Student: The target is 5-formyltetrahydrofolate cyclo-ligase from Finegoldia.

Target sequence: MKMNKKEIRKQMLQQRDSISDKQKVDDELLKELENLEEFKNSKNFFVYVSFGSEFNTHKLIKDLLEQGKKVYVPYVKSKGQMIAVEIKSMDDLAPGAYGILEPKNPVESDVKFDFMLVPGLCFDKNKYRIGYGGGFYDRFIDKIGEDSYKVSIVYDFQLVDDLNPEEFDRPVDKLIIQK

Starting minibinder: NYSPEEVKKLKEELYKLGVKDFKEILGDNFDEEEHSGVILKLAEEVLEKYGNLSSKEIKEKFELDVYKVAAAFD

The two are predicted to dock like this:
């Protein structure tokens, strides 16, 4: 059955907004993420800054900084230009557009990341994803994330058999799936 | 939520800035049902915060904010 990406996004957002006991679910997923050997062995992390009902990355960012890891977050400079910006503390972030946290004093980094947490709304068993449709992460991965170990957090309802990916779609390396 | 009068006012302000069609900003990724509410909220915020800048500057800030939100939703 061919899936309409708009319908998938709508359904996935509705279900994500309705997760029971979300903090407990996210804490369990975070433990699994932090137990990965690839996580433990990495030093330079790219992590999105969650908002709304996304997987809570704020605790992850704090854990990484406490462990002495380097943390880089996305910043949109212009149309189609997303860069990575190092932060040393959650205090380096402030609300920007729509209340979404972004770096106060963005300085583009050209560092290569060991580990990259990649967002998505729906994933398939071959580790392909669909997001909100902007293509920002696919372009970003091609630009500076090609060699990183790429991981996504997947709620149980977000996993499907096959998204029928296109030729230029990029899978991630690992899915951490809610049990 | 915006009343019909508020929607009309915000669309008129965007038109004065040269934003006639939200598709111009998001292109093929634009969906009226999904995006119009967020775009109207961003328009209100930019006009309130940067109303003393030139029309070109206001338009540029508004468009950047739309891209930032689109990336965050991605």
């Amino acid at each position: 059955m061919k899936m309409n990406k708009k319908e998938i996004r709508k359904q996935m957002l509705q279900q994500r907004d309705s997760i029971s006991d979300k903090q407990k679910v996210d804490d369990e997923l975070l433990k699994e993420l932090e137990n990965l050997e690839e996580f433990k062995n990495s030093k330079n992390f790219f992590v999105y800054v969650s908002f709304g009902s996304e997987f809570n990355t704020h605790k992850l960012i704090k854990d990484l900084l406490e462990q002495g890891k380097k943390v880089y977050v996305p910043y949109v400079k212009s149309k189609g230009q997303m860069i990575a910006v190092e932060i040393k503390s959650m205090d380096d972030l402030a609300p920007g557009a729509y209340g979404i946290l972004e770096p106060k004093n963005p300085v583009e980094s050209d560092v290569k990341f060991d580990f990259m947490l990649v967002p998505g709304l729906c994933f398939d068993k071959n580790k392909y994803r669909i997001g909100y449709g902007g293509g920002f992460y696919d372009r970003f991965i091609d630009k500076i994330g090609e060699d990183s170990y790429k991981v996504s957090i997947v709620y149980d309802f977000q996993l499907v058999d096959d998204l029928n990916p296109e030729e230029f779609d990029r899978p991630v390396d690992k899915l951490i799936i809610q049990k | 939520n915006y009343s019909p009068e508020e929607v009309k006012k915000l669309k008129e302000e965007l038109y004065k800035l040269g934003v006639k069609d939200f598709k111009e900003i998001l292109g093929d990724n634009f969906d009226e049902e999904e995006h119009s509410g967020v775009i109207l909220k961003l328009a209100e915020e930019v006009l309130e915060k940067y109303g003393n800048l030139s029309s070109k500057e206001i338009k540029e800030k508004f468009e950047l904010d739309v891209y930032k939100v689109a990336a965050a939703f991605d």

Tutor: Every structure and binding effect here is computed, not measured.

Student: The binder's Phe73 rests against target Phe51, Tyr98 and Tyr132. True or false: F73Y strengthens binding.

Tutor: False; predicted binding is essentially unchanged, so the starting design stays the parent. Tyrosine keeps the Phe51 and Tyr132 contacts and loses Tyr98. Its hydroxyl seems to add nothing.

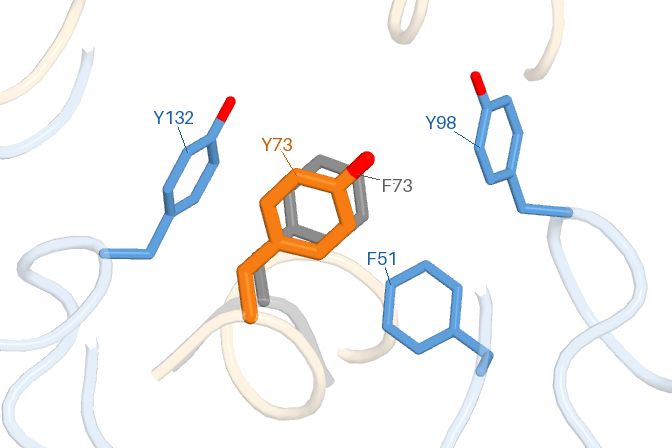
F73Y, with the old side chain gray, the new one orange, and target Phe51, Tyr98 and Tyr132 blue. Only one of the repeated predictions is pictured each time, with dashes for its possible hydrogen bonds; only those that persist from model to model count as bonds in the text.

Student: I need a binder at least as good as the parent. Does F73V, at the same position, clear that bar?

Tutor: Yes, it is predicted to match the parent, which stays. Valine still reaches target Phe51 and Tyr132, suggesting that a smaller hydrophobic group suffices.

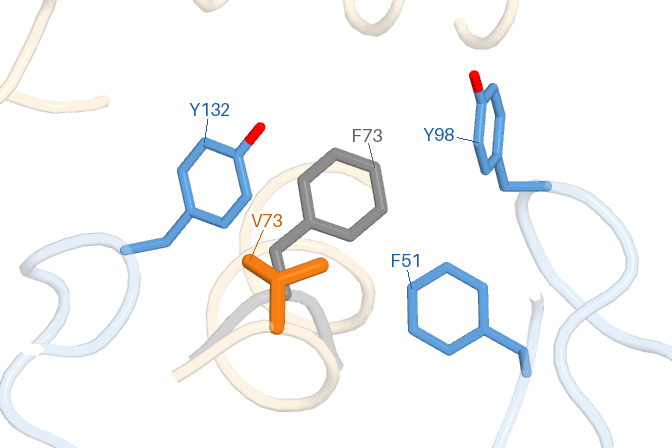
F73V beside target Phe51, Tyr98 and Tyr132.

Student: Binder Asp31 and Lys68 form salt bridges with target Lys6 and Glu102, while Tyr67 touches target Lys79, and Ala72 target Phe51 and Ile100. Should D31Y+Y67V+K68Y+A72Y keep, gain or lose binding?

Tutor: It is predicted to lose a great deal, and no reliable bound arrangement emerges. Broken salt bridges and crowding at position 72 are both plausible causes.

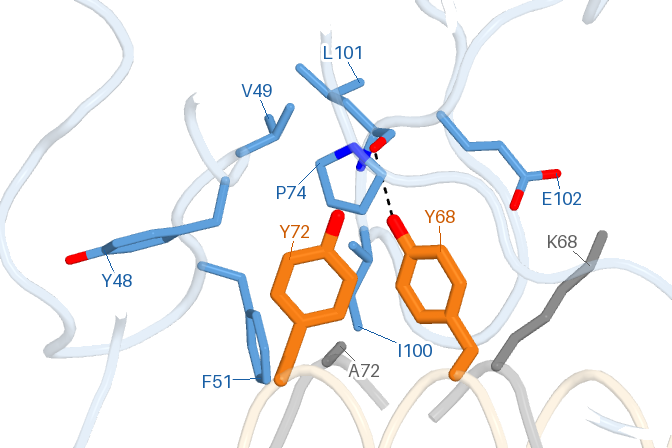
K68Y+A72Y near target Phe51, Ile100 and Glu102.

Student: Binder Leu42 lies against target Ala97 and Tyr98. True or false: L42E+Y67F+F73V strengthens binding.

Tutor: False; predicted binding weakens. The binder shifts, Glu42 hydrogen-bonds to Tyr98's backbone, Phe67 reaches target Gly80, and Val73 leaves the target's aromatic rings. Since F73V alone is tolerated, charge at a hydrophobic contact is one suspect.

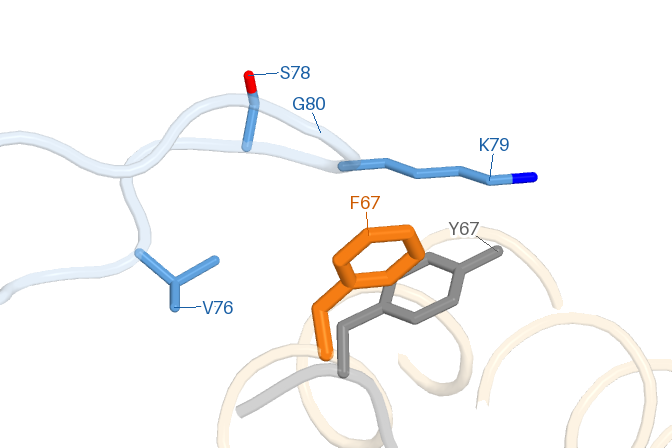
Y67F near target Val76, Ser78, Lys79 and Gly80.

Student: Ile25, in the binder's first helix, makes no lasting target contact. Is I25V at least as good as the parent?

Tutor: Yes, it surpasses it in predicted binding and becomes the parent. The binder repositions, and Val25 meets target Phe136 through packing and a backbone hydrogen bond. Binder Glu63 also pairs with target Lys79. Shedding a methyl group may permit this new seating.

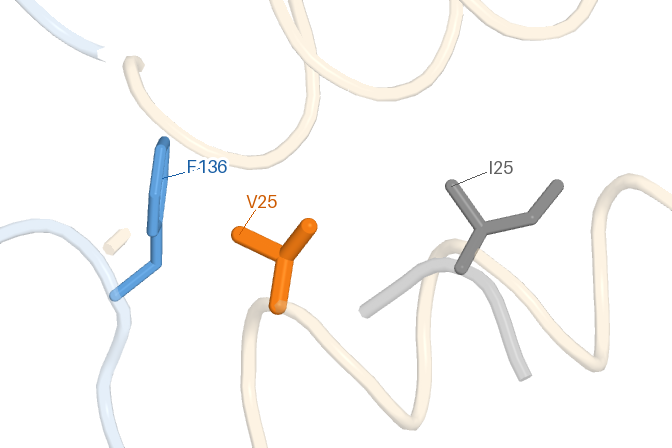
I25V beside target Phe136, with the old binder overlaid on the new pose.

Student: In the binder's third helix, Lys68 pairs with target Glu102, Val69 touches target Ala97, Tyr98 and Ile100, and Phe73 meets target Phe51 and Tyr98. Does K68R+V69G+F73L keep, gain or lose binding?

Tutor: A large loss is expected. Arg68 preserves the salt bridge, but Gly69 and Leu73 only graze the target. Glycine may cost both packing and helix stability.

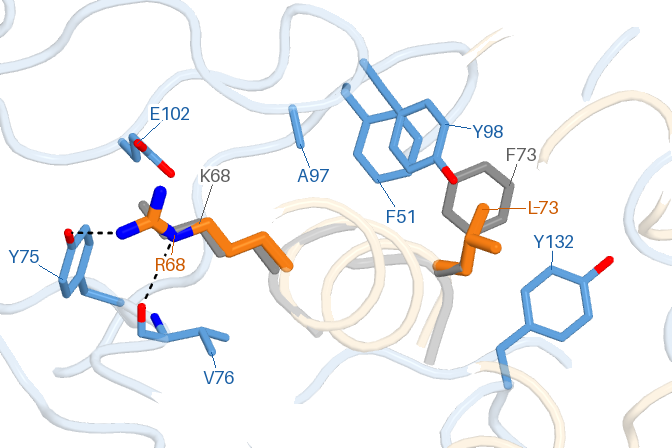
K68R+F73L among target Phe51, Tyr75, Tyr98 and Glu102.

Student: Binder Leu42 covers target Ala97 and Tyr98, and binder Glu45 hydrogen-bonds to Tyr98's backbone. True or false: L42R+E45A improves binding.

Tutor: False; modelled binding is far weaker, with no trustworthy placement. Arginine probably suits this hydrophobic patch poorly, and alanine's side chain cannot hydrogen-bond. Either could be responsible.

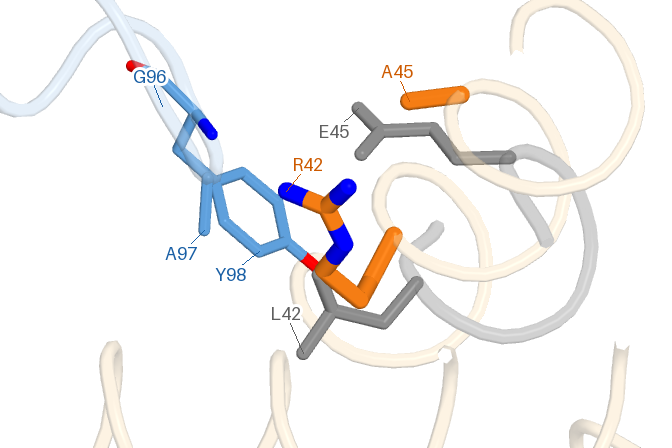
L42R+E45A beside target Gly96, Ala97 and Tyr98.

Student: Binder Asp31 pairs with target Lys6, and binder Leu64 touches target Ser78. Does D31A+L64T hold up against the parent?

Tutor: No, it is predicted to fall short. Thr64 still touches Ser78, whereas Ala31 hardly reaches Lys6, making the missing salt bridge the likelier cause.

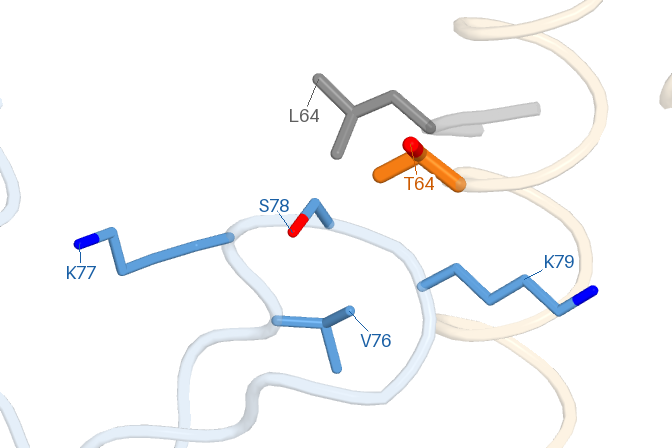
L64T near target Val76, Lys77, Ser78 and Lys79.

Student: Binder Asp21, Asp31 and Glu34 pair with target Lys79, Lys6 and Arg9 respectively, and binder Lys41 rests on target Tyr98. What is expected of D21R+D31G+E34S+K41E?

Tutor: A predicted loss of binding. Glu41 stays against Tyr98, but the salt bridges vanish. These basic target residues seem to prefer acidic partners.

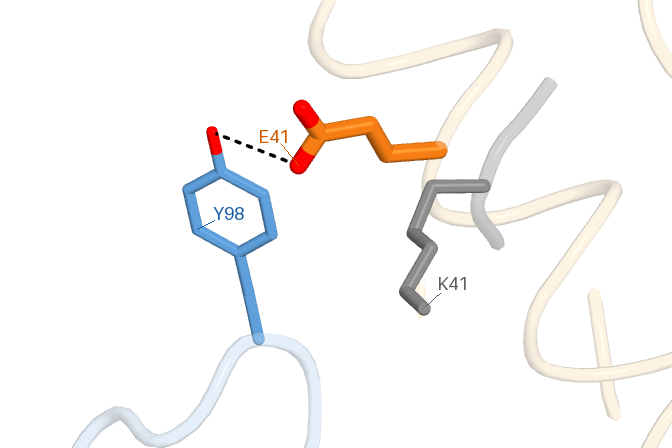
K41E beside target Tyr98.

Student: Binder Lys20 sits near the like charge of target Lys79. Binder Asp65 and Ala71 touch target Ala97 and Phe136 respectively, and Asp74 hydrogen-bonds to the target backbone at Phe136 and Tyr137. True or false: K20R+D65G+A71R+D74E strengthens binding.

Tutor: False; computed binding weakens. The binder shifts, with Arg71 reaching target Pro74, Val76 and Met82, and Glu74 still bonding to backbone. However, Gly65 scarcely meets Ala97 and may loosen its helix. Added contacts need not mean improvement.

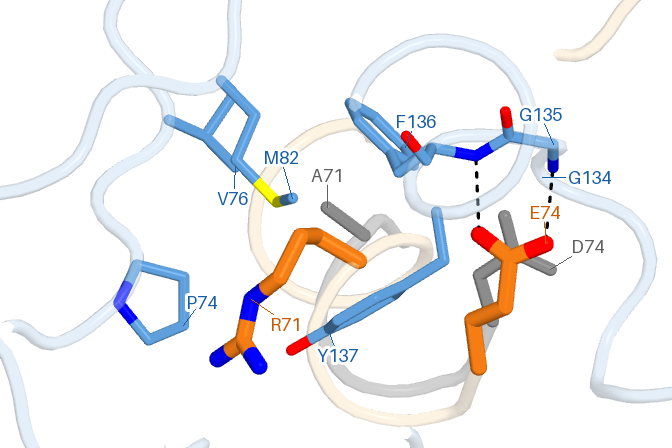
A71R+D74E among target Pro74, Met82, Gly135 and Phe136.

Student: Binder His35 only brushes target Arg9, while binder Ala43 and Tyr50 have no steady target partners. Is H35F+A43V+Y50K as good as the parent?

Tutor: Yes, it matches it in the prediction, though the parent stays. Phe35 settles against target Tyr132, but binder Glu63 loses its salt bridge to target Lys79. Gains and losses may cancel.

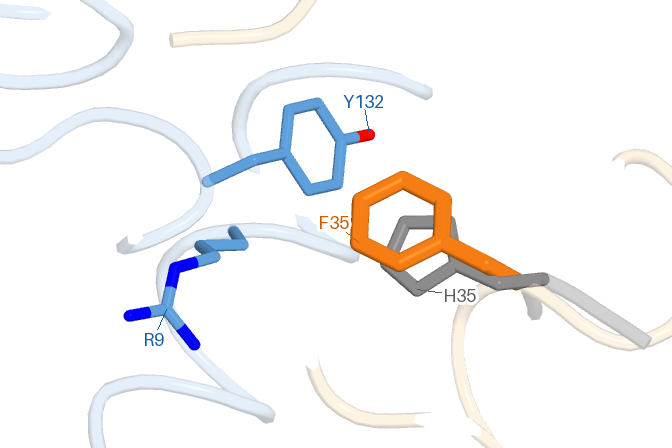
H35F near target Arg9 and Tyr132.

Student: Binder Lys68 lies along target Tyr75 and Val76 and pairs with Glu102. Does K68L keep, gain or lose binding?

Tutor: It is expected to lose heavily, leaving no dependable bound structure. This lone change isolates position 68: leucine offers hydrophobic surface but no charge, so the salt bridge probably matters.

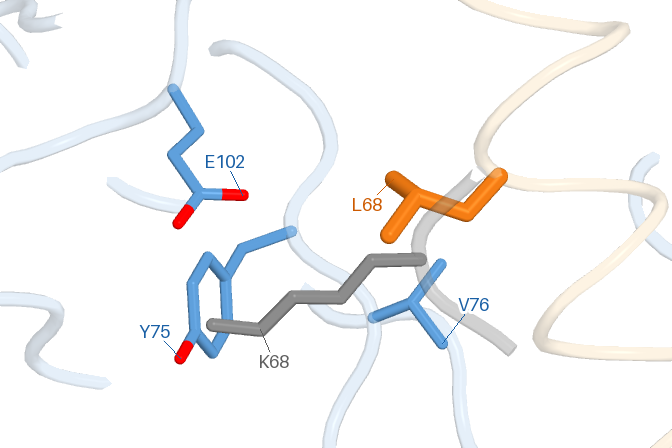
K68L beside target Tyr75, Val76 and Glu102.

Student: In the binder, Val7 has no stable target contact, His35 grazes target Arg9, and Val38 touches target Tyr98. True or false: V7S+H35W+V38I strengthens binding.

Tutor: True, predicted binding improves, and this becomes the parent. Ile38 stays on Tyr98, Trp35 brushes target Tyr132, and binder Glu33 regains a salt bridge to target Lys6. Larger hydrophobic groups may fit better, but no single change can take the credit.

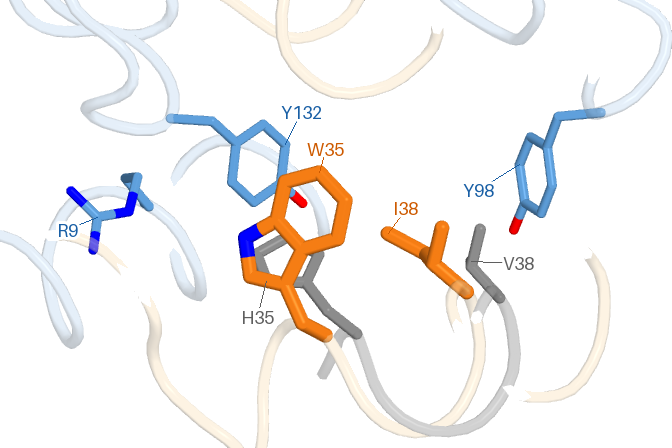
H35W+V38I near target Arg9, Tyr98 and Tyr132.

Student: Binder Asp31 pairs with target Lys6, and binder Ala71 abuts target Phe136. Does D31E+A71K at least equal the parent?

Tutor: No, it is predicted to fall far short. Glu31 loses the salt bridge despite keeping its charge, and Lys71 merely skims the target loop around Gly133. Both side chains may be too long.

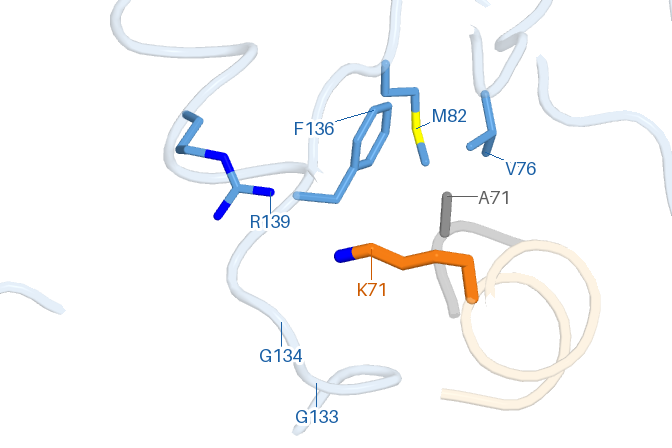
A71K near target Gly133, Gly134, Phe136 and Arg139.

Student: D31S+D74Y replaces that same Asp31, plus Asp74, which hydrogen-bonds to the target backbone from Gly135 to Tyr137. Is binding kept, gained or lost?

Tutor: The prediction is a loss. Tyr74 finds target Pro119, Gly131, Tyr137 and Asp138, but those backbone bonds go, and Ser31 lets go of target Lys6. The new contacts apparently cannot compensate.

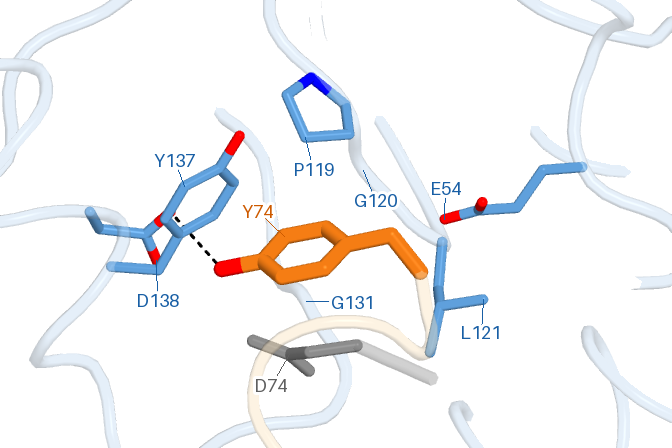
D74Y among target Pro119, Gly131, Tyr137 and Asp138, with the old binder overlaid on the new pose.

Student: Binder Ser3 has no regular target contact, and binder Lys41 leans on target Tyr98. True or false: S3N+K41Q strengthens binding.

Tutor: True, modelled binding improves, making this the parent. Gln41 keeps the Tyr98 contact, Asn3 makes none, and binder Val25 and Tyr67 gain packing with target Phe136 and Gly80 respectively. The contacts do not clearly explain the gain.

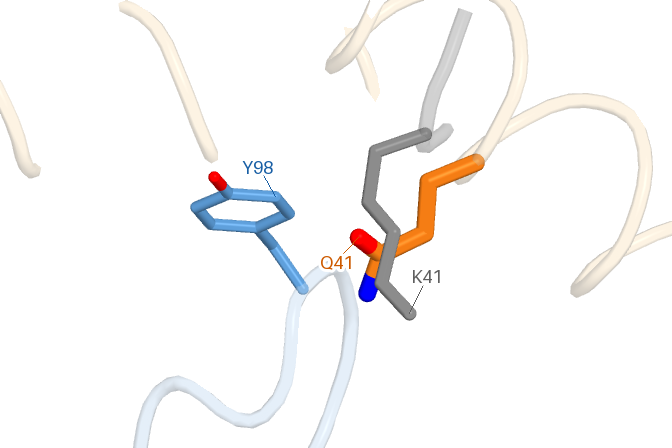
K41Q beside target Tyr98.

Student: Binder Leu64 and Asp65 touch target Ser78 and Ala97 respectively. Does L64E+D65T meet the parent's standard?

Tutor: No, predicted binding falls short. Thr65 keeps Ala97, but Glu64 leaves Ser78, and binder Glu63 parts from target Lys79. Losing leucine's packing may contribute.

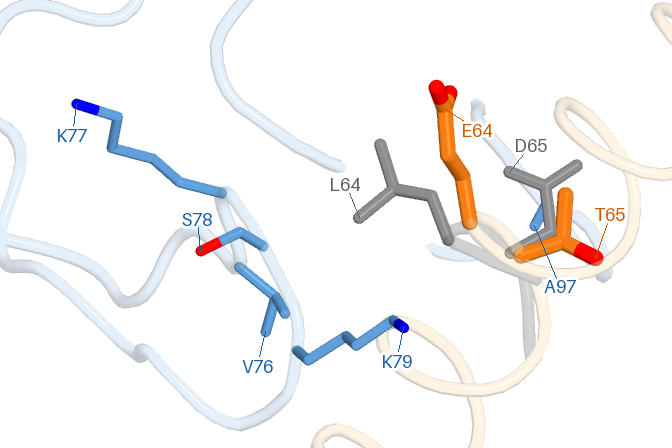
L64E+D65T near target Ser78, Lys79 and Ala97.

Student: Binder Glu63 pairs with target Lys79, while binder Phe22, Glu44 and Ser55 lack lasting target contacts. Should F22L+E44D+S55P+E63S keep, gain or lose binding?

Tutor: It is expected to gain, and the changes are kept. None of the new residues steadily touches the target, but binder Glu24 takes over the Lys79 salt bridge, and binder Lys68 gains packing against target Tyr75. The benefit may be indirect.

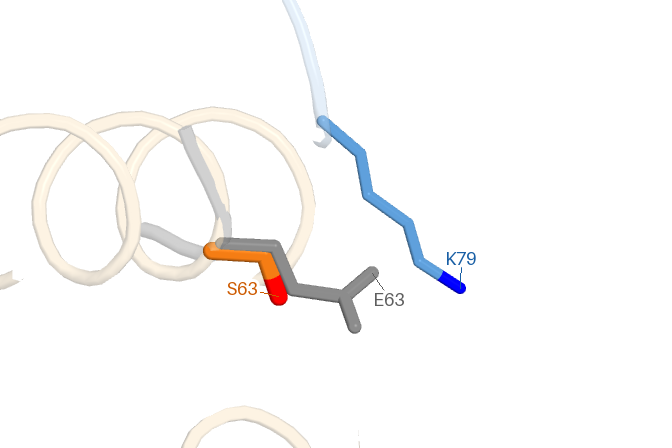
E63S beside target Lys79.

Student: Which design is best overall?

Tutor: That last variant, which accumulates I25V, V7S+H35W+V38I, S3N+K41Q and F22L+E44D+S55P+E63S. It is predicted to bind far better than the start, with a confidently modelled interface.

Final sequence: NYNPEESKKLKEELYKLGVKDLKEVLGDNFDEEEWSGIILQLADEVLEKYGNLSPKEIKEKFSLDVYKVAAAFD

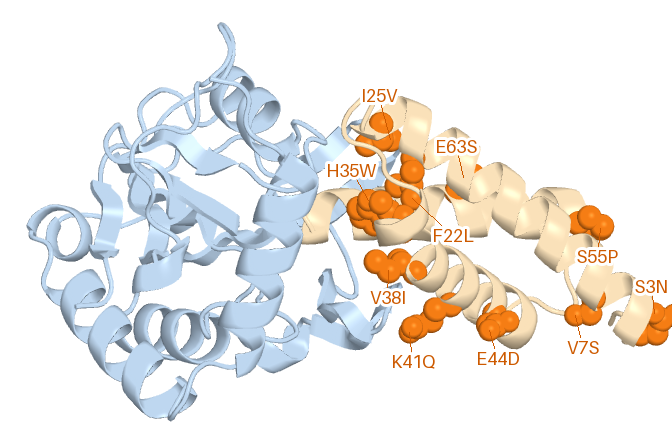
The final complex, with the target pale blue, the binder pale orange, and side chains that differ from the start as orange spheres.

Student: What does this target want from a binder?

Tutor: The predictions favor hydrophobic packing flanked by well-placed charges. The clearest case is lysine at binder position 68, facing target Glu102. They also favor binder Asp31 and Glu33 toward target Lys6, Glu34 toward target Arg9, an acid near target Lys79, and Asp74 against the target backbone from Tyr132 to Phe136. Every variant replacing Asp31 fares worse, although none changes it alone.

For packing, they favor valine at binder position 25 against target Phe136, and aliphatic side chains at 38, 42 and 69 around target Tyr98. Alanine seems to suit 71 and 72, against target Phe136 and Phe51, while 73 accepts phenylalanine, tyrosine or valine in the starting design.

They argue against removing the charge at 68. More tentatively, since these changes come in combinations, they disfavor charge at 42 or 64, glycine at 65 or 69, and bulk at 71, 72 or 74.